The target is hexitol phosphatase A: MTSEDEQRNPGRYVLFDVDGTLVDAVDNQRRVWATWAGRHGLDAADVYRVALRTRPLETFAAVAPHLDRAECLAALHELEDEDVRTGAYAAFDGASQLLNALPPGAWALVTSNYEHRVRGRFARTGLPVPRVVVDAAAVEEGKPSPLPYLTAAERLGARPEDCLVVEDAPSGVEAGLRAGMTVWGVNSATAPAGVHRHFTSLREAAPEILTAAGVPAPGL

The starting design is a 64-residue minibinder: KFKGFAKLSRDIKLEIVYQHALDLVEEGNNDATAEEVLERLKEKGFDDGITEDMVASKLRVARR

This is the structural model for those sequences.
């Protein structure tokens, strides 16, 4: 017998990362960085290798220390915005069904990108956008800071212990763990360190997420 | 001079202004006024929709 005041219910609120979790944009990111590298006379493969492991400003410092960082950043943003209009995107298998099955107030997006780009990509892939989107502009510190996930929980009116974070990247997993939340990893061959559960695909995770959210069993 | 700044969203424009402010701090320039910094932003093409108050706000944050 558990006290209702002490019951944890992770999954009552679901906090989703976007890129690598709900939307597959890996080839588009490679193309954006390749175009950026070409504009600056740099080798695309070398730039992308660094970009995979760093944030854009760190990438600029490593691959183009001779260039003005504000100009590099402005150029990158211009290419990212163009990619929303012209890039090829796919929702991960199961994303549309999962998001449409969740109660509207029970989930949020937490992205290191900007909300207008998420909305554009979701429109092109047919994914619903929730009321709560925490983007790069909404917080002073991005992942692995817990602040993005804590902000999403606050906007949902949720306690951290009732939240389930769904992530594909180590920095987002760390952000969720530091927020005091349950974290499930998806879309990777091996479990990121610290996840409470891991699934190699979002499709595989989706019924478990719905179960955790208390959504009635689907007519399987 | 950067072309295309006007097409960027307000939040992204402010991130670029903030990066310029951080670069000034890294260079050891903590004394430039918001007016002087806005003039530098105009020379770079980063001024569309940017007010002196916006620059002052980003300088304050960068200088913390």
């Amino acid at each position: 017998m558990t006290s209702e005041d002490e019951q944890r219910n992770p999954g009552r609120y679901v906090l989703f990362d976007v890129d690598g979790t709900l939307v597959d944009a890996v080839d588009n990111q490679r193309r954006v960085w390749a175009t950026w590298a070409g504009r600056h006379g740099l080798d695309a493969a070398d730039v992308y290798r660094v970009a995979l492991r760093t944030r854009p400003l760190e990438t600029f410092a490593a691959v183009a220390p001779h260039l003005d960082r504000a100009e590099c950043l402005a150029a990158l943003h211009e290419l990212e915005d163009e990619d929303v209009r012209t890039g090829a995107y796919a929702a991960f298998d199961g994303a549309s069904q999962l998001l449409n099955a969740l109660p509207p107030g029970a989930w949020a997006l937490v992205t290191s990108n900007y909300e207008h780009r998420v909305r554009g990509r979701f429109a092109r892939t047919g994914l619903p956008v929730p009321r709560v989107v925490v983007d790069a502009a909404a917080v002073e510190e991005g992942k692995p800071s817990p602040l993005p996930y804590l902000t999403a929980a606050e906007r949902l009116g949720a306690r951290p212990e009732d939240c389930l974070v769904v992530e594909d990247a180590p920095s987002g997993v760390e952000a969720g763990l530091r927020a005091g939340m349950t974290v499930w990893g998806v879309n990777s061959a091996t479990a990121p360190a610290g996840v409470h559960r891991h699934f190699t695909s979002l499709r595989e995770a989706a019924p478990e997420i719905l179960t955790a959210a208390g959504v009635p069993a689907p007519g399987l | 001079k950067f072309k295309g700044f006007a097409k960027l969203s307000r939040d992204i424009k402010l991130e670029i202004v903030y990066q310029h402010a951080l670069d000034l701090v890294e260079e050891g320039n903590n004394d430039a006024t918001a007016e002087e910094v806005l003039e530098r932003l105009k020379e770079k093409g980063f001024d569309d929709g940017i007010t002196e108050d916006m620059v002052a706000s980003k300088l304050r944050v960068a200088r913390r």

The site is mostly helical. Target L73, A74 and H77 form its middle, with charged D68, R69 and E71 at one end and Y114, H116 and A137 toward the other. The binder lays its first helix across this surface, flanked by loop residues F2, L8 and F46, with K44 reaching in from its second helix.

Every structure and binding outcome here comes from a model, and none is measured. Each step edits the binder and is compared with the reference, the best design so far.

What verdict would you give D23->N + R64->K? Favourable: predicted binding goes up, and this becomes the reference. In the first helix, D23 forms a salt bridge with target R69 but sits near the like charge of target D68. Neutral N23 gives up the bridge and hydrogen-bonds to D68, plausibly relieving repulsion. Loop position 64 makes no steady contact either way, so N23 is the likelier cause.

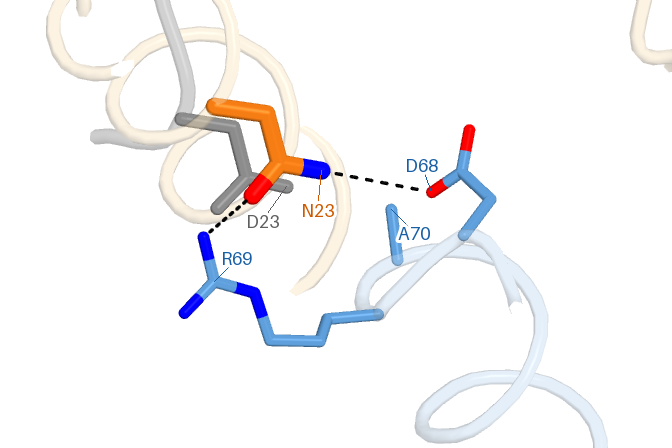
D23->N near target D68, R69 and A70, with the old side chain gray, the new one orange and target residues blue. Each close-up shows one of several predicted models, with close polar atoms joined by dashes; a bond that most other predictions lack is treated as absent in the text.

Is I12->L + N23->Q a stronger or weaker binder than the reference? Neither: it is predicted to be about on par, and the reference stays. L12 keeps isoleucine's packing against target H77 and Y114 and adds H116. The longer Q23 trades the hydrogen bond to target D68 for packing on R69. Binder I16 also gains target H77, and binder Q19 hydrogen-bonds to R69. Gains and losses may cancel.

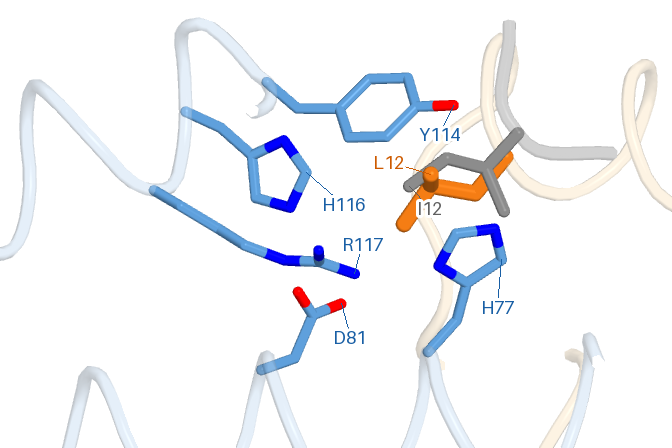
I12->L among target H77, Y114 and H116.

Would L8->K + E26->Q compromise the binder's hold? Yes, the predicted hold is far weaker, and no reliable pose emerges. Lysine puts a charge where leucine packs against target H77, while glutamine removes the charge that pairs with target R69. Either could be responsible.

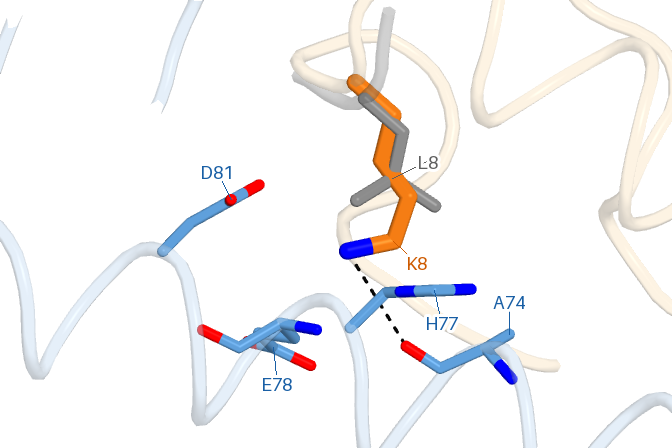
L8->K beside target H77, E78 and D81.

How would you judge L8->S + N23->K? Unfavourable: predicted binding falls sharply, with no trustworthy placement. Small, polar serine offers little of leucine's packing surface for target H77. Lysine replaces the amide bonded to target D68 and may bring positive charge too near target R69.

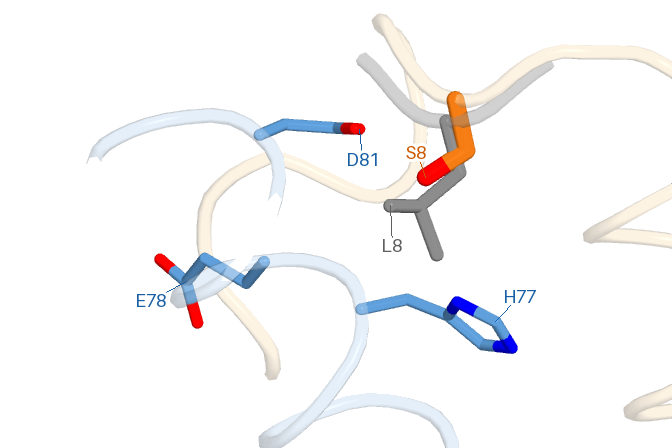
L8->S beside target H77, E78 and D81.

Does I12->E + N30->D bind more strongly or more weakly? Far more weakly, the model predicts, and the pose is uncertain. Loop residue N30 has no steady contact, whereas I12 nestles against target H77 and Y114. A carboxylate there probably pays heavily for shedding water.

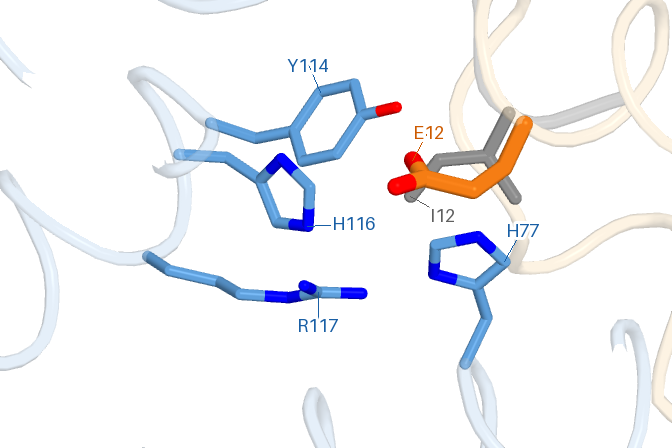
I12->E, laid onto the earlier pose, near target H77 and Y114.

Would I12->L + E15->Y loosen the grip? Yes, greatly in the prediction, which finds no convincing pose. L12 appears tolerated in the second step, so suspicion falls on tyrosine. Binder E15 packs against target L73 and hydrogen-bonds to H77 and Y114, an arrangement a bulky ring is unlikely to reproduce.

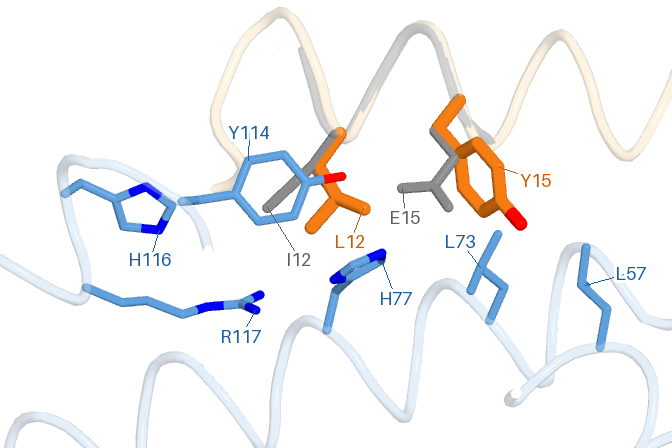
E15->Y + I12->L, laid onto the earlier pose, near target L73, H77 and Y114.

What is your verdict on H20->M + F46->K? Unfavourable: computed binding drops steeply, and the binder has no dependable position. H20 only grazes target A70, but F46 covers target A70, E71 and A74. Exchanging that broad nonpolar ring for a flexible, charged chain is probably the greater loss.

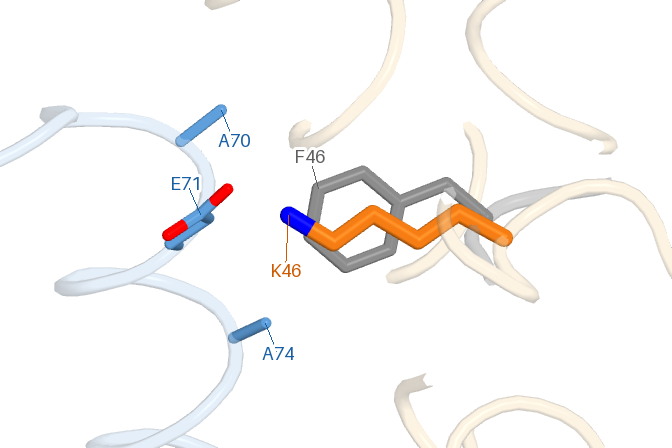
F46->K, laid onto the earlier pose, beside target A70, E71 and A74.

Stronger or weaker with I16->L + E26->Y? Much weaker by prediction, again without a credible pose. Leucine stays nonpolar but branches differently, which may spoil the fit I16 has against target L73 and A74. Tyrosine cannot supply E26's salt bridge to target R69. The two effects cannot be separated.

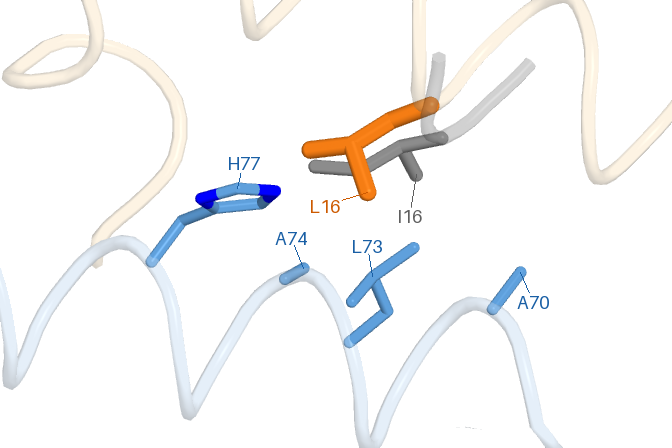
I16->L facing target A70, L73, A74 and H77.

Would D11->L + E15->D put the hold at risk? Yes, the modelled hold is far weaker. L11 packs against target A137, as aspartate does. D15 keeps glutamate's charge, yet loses the hydrogen bonds to target H77 and Y114 and only brushes L73. Being one carbon shorter, it apparently cannot reach them.

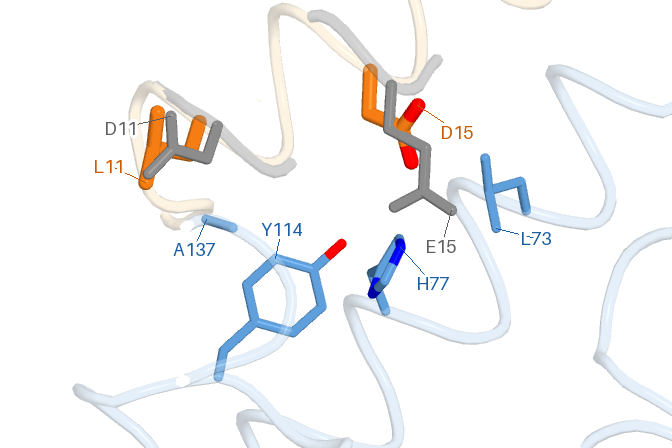
E15->D + D11->L near target L73, H77, Y114 and A137.

How do you rate F2->L + E15->A? Unfavourable: predicted binding is far lower, and the placement is unresolved. In the reference, F2 spreads over target A74, A75 and E78, and leucine offers less surface. Alanine has no group to hydrogen-bond with target H77 or Y114. Both edits may contribute.

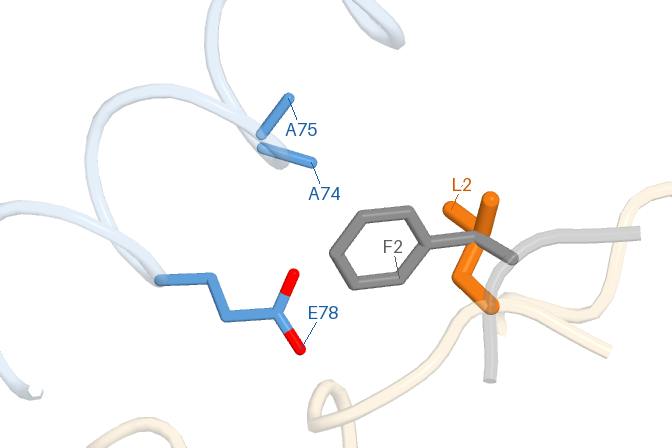
F2->L, laid onto the earlier pose, beside target A74, A75 and E78.

Is S9->A + K44->R stronger or weaker than the reference? Far weaker, according to the model. A9 packs against target H116, which serine only skims. R44 retains lysine's salt bridges to target D68 and E71 and adds packing on E71, while binder F46 loses target A70. The bulkier arginine may disturb that corner, but the contacts do not explain so large a drop.

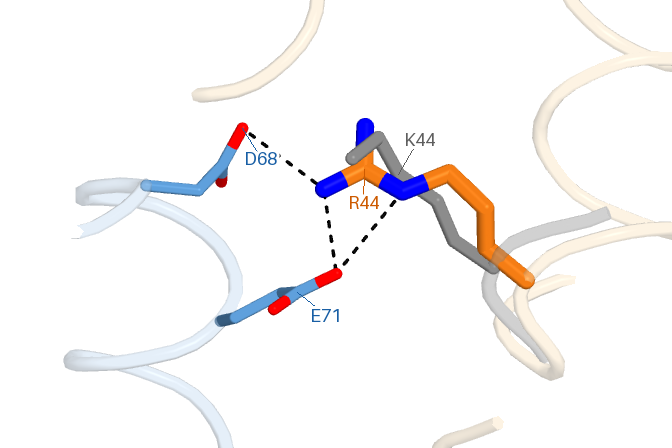
K44->R beside target D68 and E71.

Would G4->N + S9->T compromise the hold? Unlikely: the predicted hold tightens, and this becomes the reference. Glycine hardly meets target E78, whereas N4 packs against it and hydrogen-bonds to it, an amide being a natural partner for a carboxylate. T9, a methyl larger than serine, packs against target H116, although binder F2 loses target A75. A9 also reaches H116 in the previous step, so that contact alone guarantees nothing, and neither edit can take sole credit.

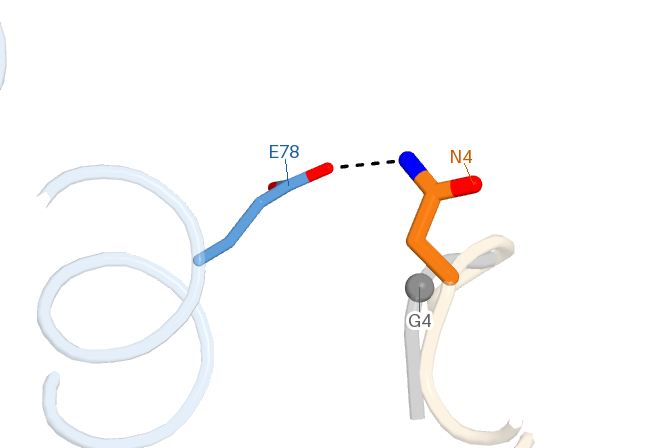
G4->N beside target E78.

What verdict does L8->F + K64->R deserve? Favourable: predicted binding rises, giving a new reference. Leucine packs only against target H77, while the phenylalanine ring spans A74, H77 and E78. Position 64 regains its original arginine, still without steady contact. The wider nonpolar coverage probably explains the gain, consistent with the poor showing of lysine and serine at position 8.

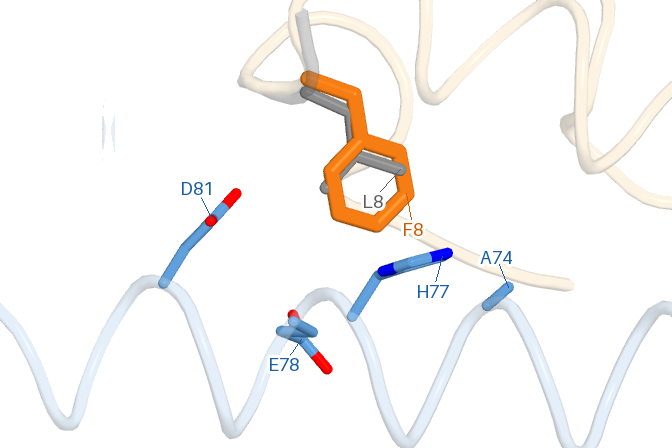
L8->F against target A74, H77 and E78.

Should we expect stronger or weaker binding from F2->Q + D11->E? Far weaker is the prediction. Q2 keeps contact with target A74 but loses the ring's packing on E78. E11 still rests against target A137. The lost aromatic surface is the more visible cause, though the longer acid may also matter.

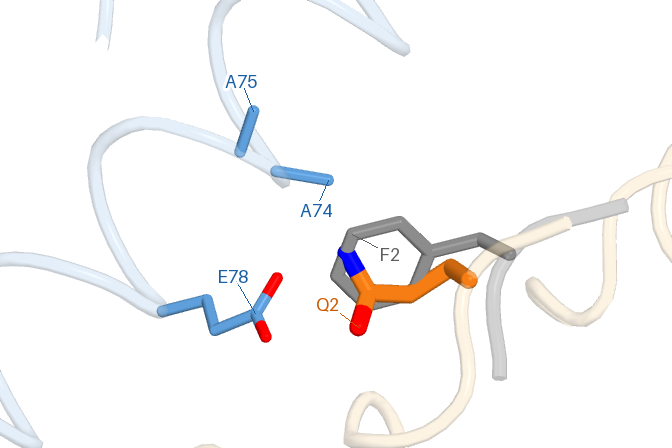
F2->Q near target A74, A75 and E78.

Would E15->P + F46->H weaken the grip? Yes, severely in the model, which settles on no clear pose. Proline removes the hydrogen bonds to target H77 and Y114 and tends to disrupt helices. Histidine is smaller and more polar than the phenylalanine covering target A70, E71 and A74. Either could be costly.

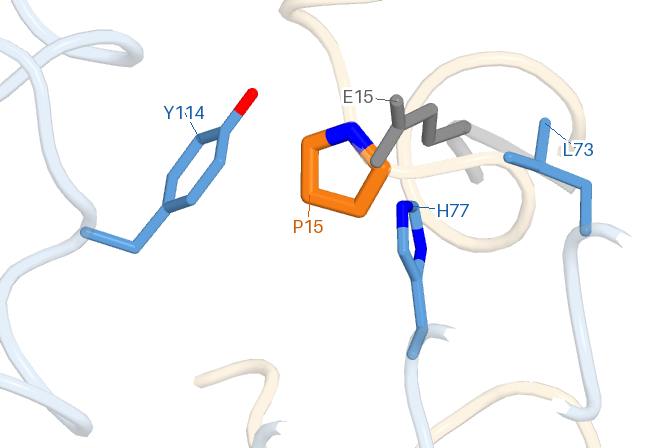
E15->P near target L73, H77 and Y114.

The best design carries G4->N + L8->F + S9->T + D23->N. It is predicted to bind far better than the start, with a confidently modelled interface.

Its sequence is: KFKNFAKFTRDIKLEIVYQHALNLVEEGNNDATAEEVLERLKEKGFDDGITEDMVASKLRVARR

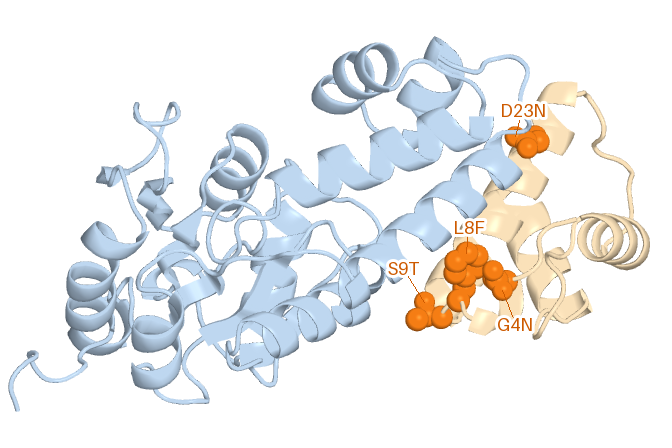
The final complex, with the target pale blue, the binder pale orange and side chains that differ from the start as orange spheres.

So what does this target want? Edits come in pairs, so each preference is an inference. The predictions favour a nonpolar core: binder F2, F8 and F46 around target A74, with I12 and I16 along target H77, Y114 and L73. Within it, binder E15 supplies the length and acceptor atoms to bond with target H77 and Y114. At the charged end, they favour neutral binder N23 facing target D68, E26 paired with target R69, and K44 with target D68 and E71. Binder N4 and T9 add edge contacts with target E78 and H116.

The predictions discourage shrinking the aromatic rings, putting charged or small polar side chains at binder positions 8 and 12, and replacing E15. Even conservative exchanges such as E15->D, I16->L and K44->R appear in designs predicted to bind far worse, so similar chemistry is no assurance of a similar fit.